Reshaping a minibinder against a Pseudonocardia protein

The target is an Fe/B12 periplasmic-binding domain-containing protein from Pseudonocardia, or possibly one domain of it. Its site combines strands near the N terminus with a helix and nearby loops.

Target sequence: MSRPTAGAAMGGGRAFVDATGSPVPLRGPITTVVATDEQVGALLLELGATVTGCAGALDGVDAVGESRSPDPDAVAAKRPDAIITGLVDGAHDVTDRGVLGRLRQTAPVIAVDLERRAATSADLRALLGAVQPPPHRSRGRHEDPFD

Starting binder, 76 residues: SDLDEAGNRVYYDFEAKDKNGDEMRFMLIIPRPGEIKLEGLEKIFEKLREDLDLDLSDEEIEEAADEFMEAIRRAQ

The binder's second strand pairs with the backbone of target Gly11, Gly13, Ala15 and Val17, while its first helix rests on target Val17 and Pro23. All structures and binding effects here are computed predictions, not laboratory measurements. Each step mutates the best design so far, and only improvements are carried forward.

The first step is Y12W+I44T. Binder Tyr12, in the first strand, has no stable target contact, while Ile44, in the first helix, lies against target Val17 and Pro23. The predicted interaction suffers. No reliable pose emerges, but a smaller, polar threonine may cover that nonpolar patch poorly. Trp12 could also be responsible.

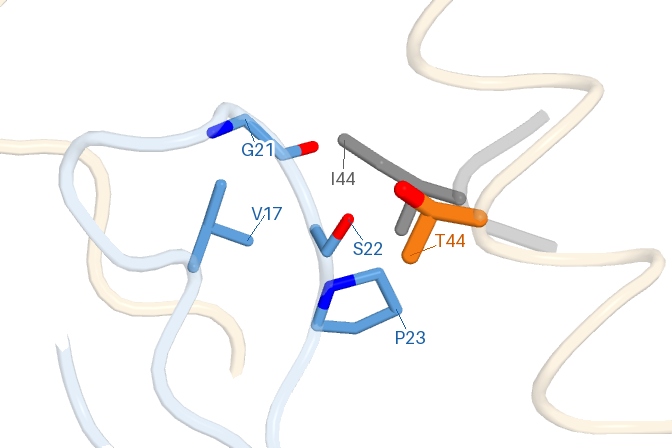
I44T overlaid on the earlier pose near target Val17 and Pro23, with the old side chain gray, the new one orange and target residues blue. Here and below, any dashes link polar atoms that lie close in one sampled model; the text counts only contacts that most of the models share.

Y11R replaces a first-strand tyrosine that leans on target Pro133. This variant is predicted to bind more loosely. Its placement is uncertain, though aromatic rings stack well on proline and arginine may be a poor substitute.

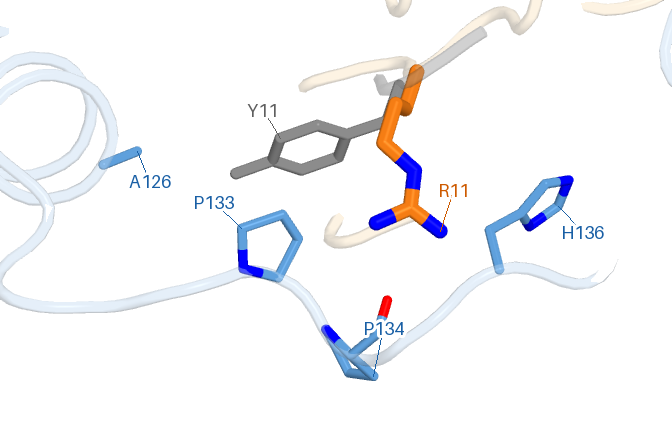
Y11R overlaid on the earlier pose, near target Pro133 and His136.

L3Q changes a loop leucine with no lasting target contact. Computed affinity roughly matches that of the best design so far. The pose shifts and binder Arg32 meets target Ala119, but Gln3 finds no partner, which may be why little changes.

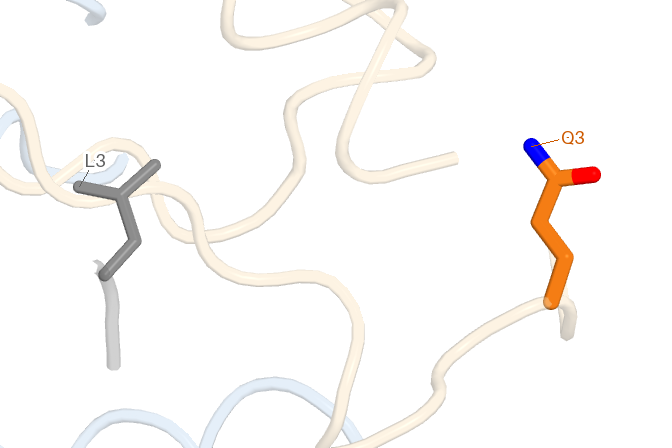
L3Q, with the old binder overlaid on the new pose and no target residue nearby.

R74L removes a second-helix arginine that forms a salt bridge with target Asp144. Modelled binding holds about steady. Leu74 makes no stable contact, while binder Leu28 reaches target Ala15 in a shifted pose. The bridge seems dispensable, or the new packing offsets its loss.

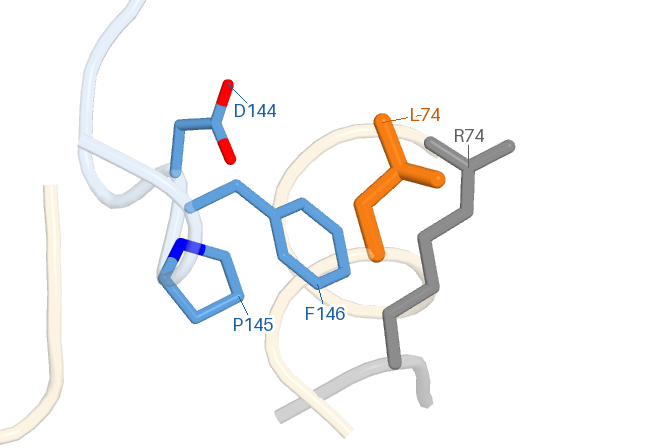
R74L beside target Asp144, Pro145 and Phe146.

D4Y+R32V alters two binder loop residues: Asp4 has no regular partner, and Arg32 sits near the like charge of target Arg116. Predicted binding goes down. The variant cannot be placed with confidence, so contacts do not explain why removing an apparent repulsion brings no net benefit.

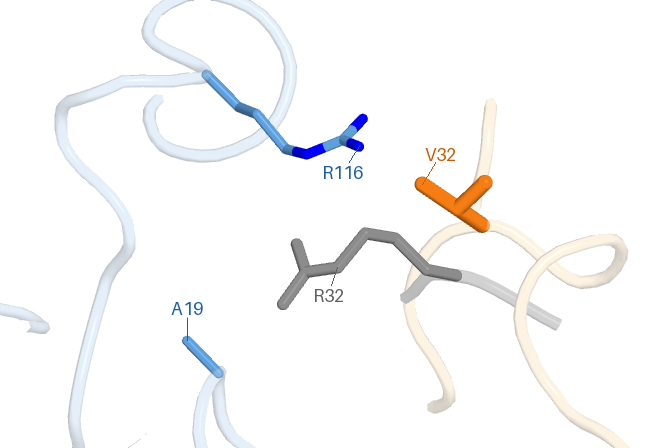
R32V near target Ala19 and Arg116.

M27E+R32I changes the same arginine along with second-strand Met27, whose backbone pairs with target Gly13 and Ala15. According to the prediction, the binder becomes worse at holding the target. There is no dependable pose, but losing Arg32, shared with the previous step, is a plausible cause.

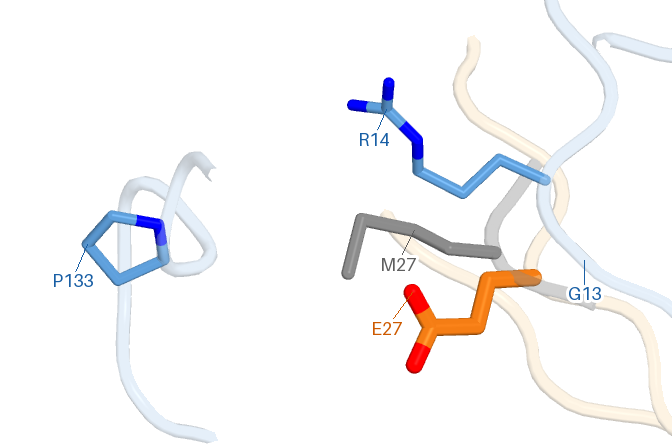
M27E near target Gly13, Arg14 and Pro133.

F26Y+M27E combines that Met27 mutation with one at its strand neighbor Phe26, which covers target Gly13. The predicted interaction benefits greatly, and both mutations are kept. In a shifted pose, Tyr26 spans target Gly12 and Gly13, and binder Leu28 meets target Ala15. Glu27 retains the backbone pairing and adds a salt bridge to target Arg137. A flat ring probably suits the exposed glycine backbone, and an acid this arginine-rich target, but neither mutation is tested alone.

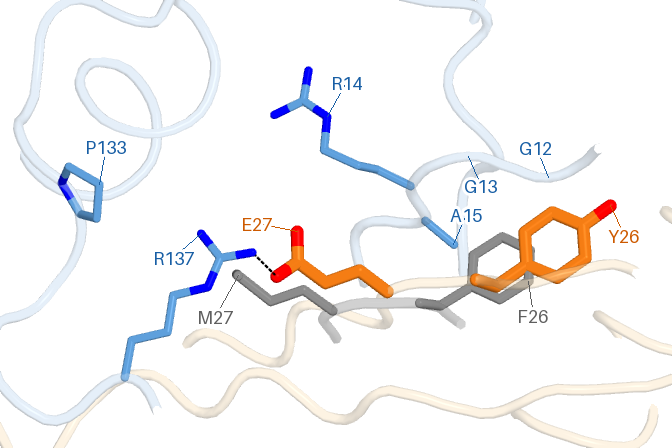
F26Y+M27E with target Gly12, Gly13, Arg14 and Arg137.

E23L replaces a second-strand glutamate that only grazes target Met10 and Gly11. The variant is predicted to bind more tightly and becomes the best design so far. Leu23 contacts target Ala9 and makes a backbone hydrogen bond with target Met10, where binder Asp22 takes over the packing from Arg25. A nonpolar side chain may help extend the strand pairing.

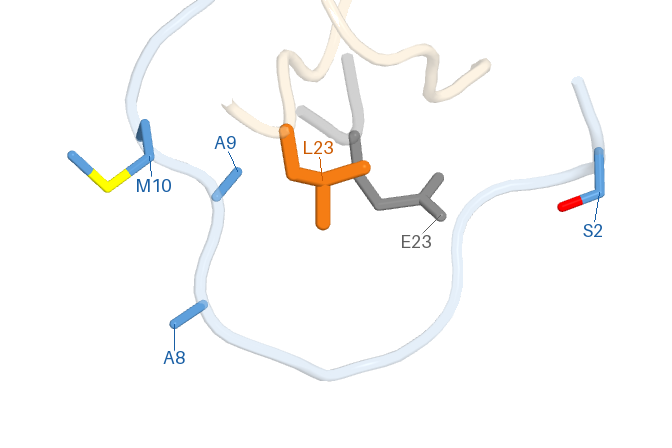
E23L beside target Ala8, Ala9 and Met10.

F14Y+L23T changes that leucine, now against target Ala9, and first-strand Phe14, which skims target Ser2 and Pro4. Computed affinity falls sharply. The pose moves, Tyr14 meets target Phe146, and Thr23 loses the packing and backbone bond. Binder Arg9 also loses its salt bridge to target Asp123. This fits a nonpolar preference at position 23, although Tyr14 may contribute.

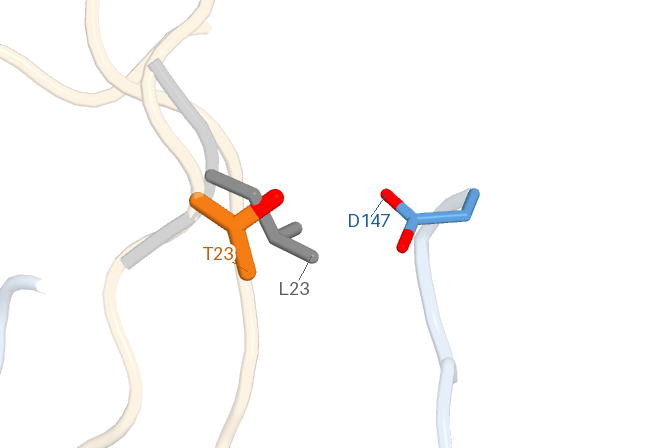
L23T near target Asp147, with the old binder overlaid on the new pose.

D13A+A16S alters the first strand, where Asp13 rests on target Pro4 and Ala16 brushes target Met1. Modelled binding is much lower. Neither new residue holds a contact, and the shifted binder again loses the bridge from its Arg9 to target Asp123. Asp13 may help set the binder's orientation, but its effect is not isolated.

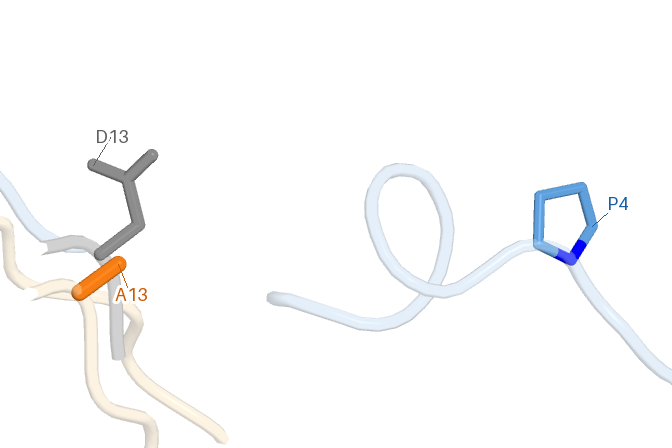
D13A beside target Pro4.

D51L changes a first-helix aspartate at the fringe of target Pro23 and Pro25. Predicted binding stays about where it was. Leu51 settles against Pro25, but binder Ile29 loses contact with target Arg14, perhaps cancelling the gain. Asp51 stays.

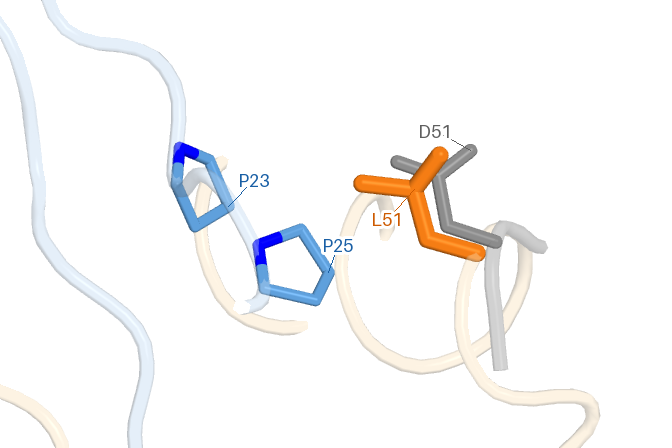
D51L beside target Pro23 and Pro25.

F14W+R32I revisits binder Phe14, lightly touching target Ser2 and Pro4, and binder Arg32, which by now bridges to target Asp123 while still near Arg116. The prediction makes this binder far worse at holding the target. The pose shifts and neither replacement finds a stable partner. The arginine's salt bridge may outweigh its repulsion, though the bulky tryptophan could also hurt.

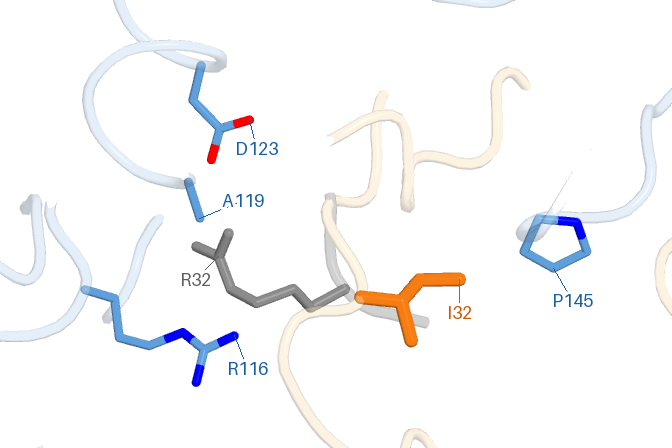
R32I near target Arg116, Ala119 and Asp123.

D4Y now comes alone, at a loop position without a lasting contact. The predicted interaction is essentially unaffected. Tyr4 remains unengaged while contacts elsewhere rearrange. This points toward R32V as the trouble in D4Y+R32V, although the surrounding design has since changed.

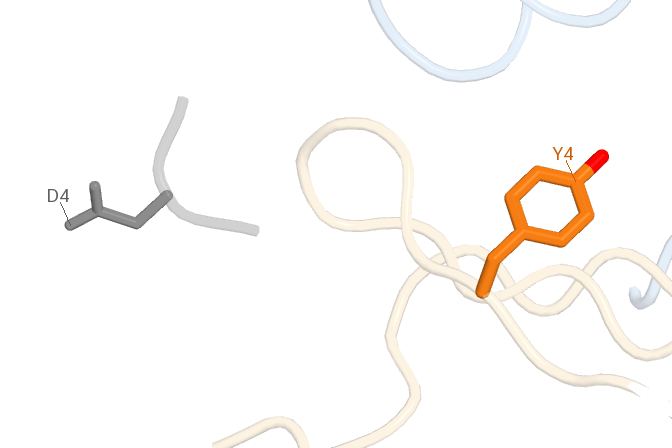
D4Y, with the old binder overlaid on the new pose and no target residue in range.

L3Y replaces the neighboring loop leucine, also without a target partner. The variant is expected to bind much like the best design so far. The pose moves, but tyrosine, like glutamine before it, makes no stable contact, suggesting that this position matters little.

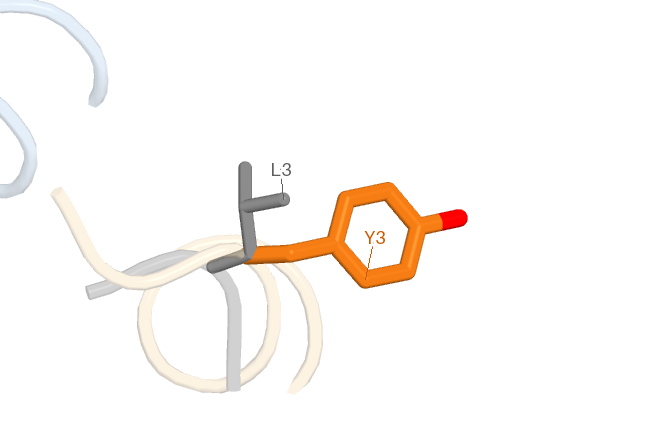
L3Y, with the old binder overlaid on the new pose and no target residue close by.

A6Y+L28W enlarges loop Ala6, which scarcely reaches target Ala122, and second-strand Leu28, which sits on target Ala15. Computed affinity drops steeply. No trustworthy pose is found. Tryptophan may crowd the paired strands, though Tyr6 cannot be ruled out.

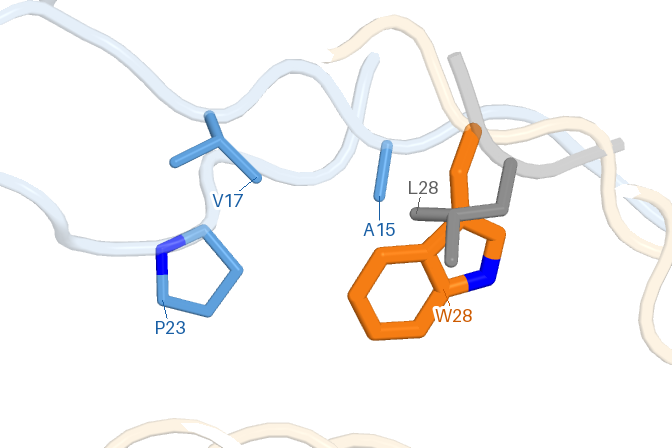
L28W near target Ala15, Val17 and Pro23.

L52F+A64S changes first-helix Leu52, which touches target Pro25, and second-helix Ala64, which has no stable contact. Modelled binding is higher, and both mutations are carried forward. Phe52 reaches target Gly13 and Ala15 as well as Pro25, while Ser64 stays unengaged. Among other rearrangements, binder Val10 gains target Phe146 and binder Leu28 gains target Val17. The larger ring plausibly fills space beside the paired strands, but a contribution from serine remains possible.

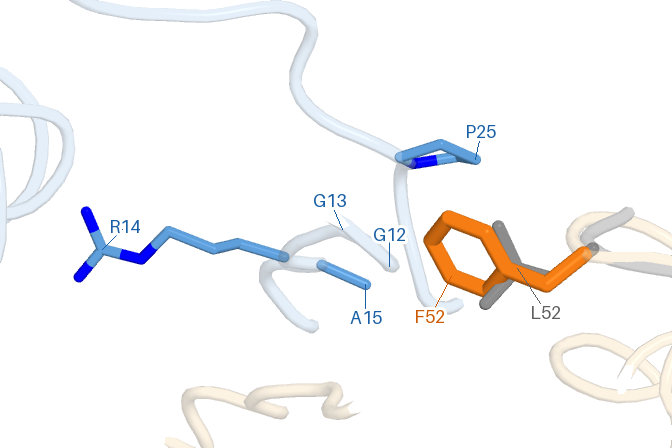
L52F near target Gly13, Ala15 and Pro25, with the old binder overlaid on the new pose.

Y26Q+K47S replaces the strand tyrosine over target Gly12 and Gly13 and a first-helix lysine against target Pro23. Predicted binding goes down a long way. Ser47 still touches Pro23, and Gln26 hydrogen bonds to the backbone of target Arg14. However, the pose shifts, and binder residues 24 to 26 lose their hold on target Gly12. The new bond probably cannot replace the ring's flat surface, though shortening Lys47 may also cost something.

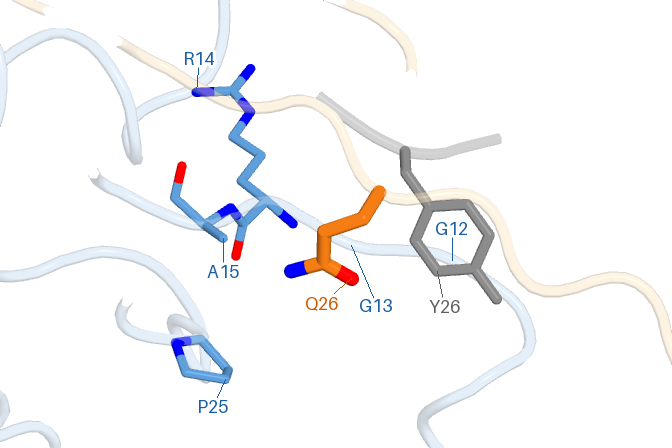
Y26Q beside target Gly12, Gly13 and Arg14.

E15L+R32I changes first-strand Glu15, which has no regular partner, and the loop arginine that bridges to target Asp123. The predicted interaction suffers badly. Neither new residue holds a contact, and binder Val10 and Ile72 leave target Phe146 as the pose moves. Every variant lacking Arg32 fares worse, which suggests that it matters, although it is never mutated alone.

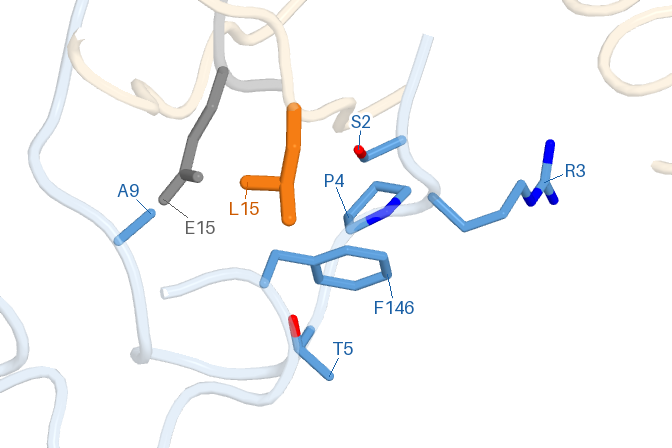
E15L near target Arg3, Pro4 and Phe146.

The best design overall carries E23L+F26Y+M27E+L52F+A64S. It is predicted to bind far better than the start, with a confidently modelled interface.

Final sequence: SDLDEAGNRVYYDFEAKDKNGDLMRYELIIPRPGEIKLEGLEKIFEKLREDFDLDLSDEEIEESADEFMEAIRRAQ

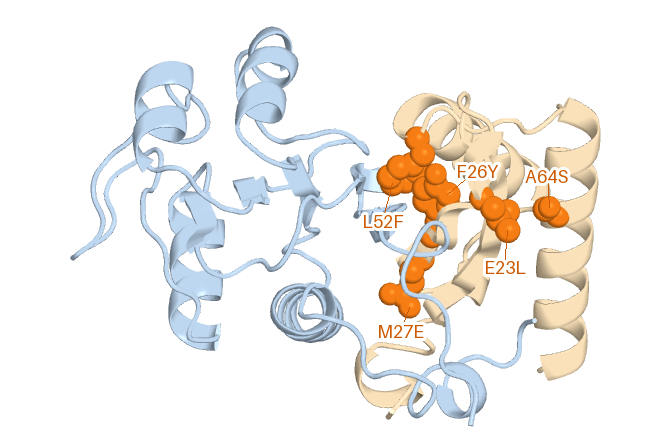
The final complex, with the target pale blue, the binder pale orange and the mutated side chains as orange spheres.

For this target, the predictions favor a binder strand whose residues 25, 27 and 29 pair with the target backbone between Gly12 and Val17. Along that strand, they favor leucine at 23, an aromatic ring at 26 over the target's glycines, an acid at 27, which ends up bridging to target Arg14, and a medium-sized nonpolar residue at 28. In the binder's first helix, nonpolar residues at 44 and 48 cover target Pro23, and phenylalanine at 52 spans target Gly13, Ala15 and Pro25. Binder Val10, Ala71 and Ile72 gather around target Phe146, while binder Arg32 and Glu35 pair with target Asp123 and Arg116, respectively.

Mostly on the evidence of paired mutations, the predictions disfavor removing Arg32 or Asp13, losing the ring at 11 or 26, placing polar residues at 23 or 44, and adding bulk at 14 or 28. The mutations tried at binder positions 3, 4, 51 and 74 make little predicted difference.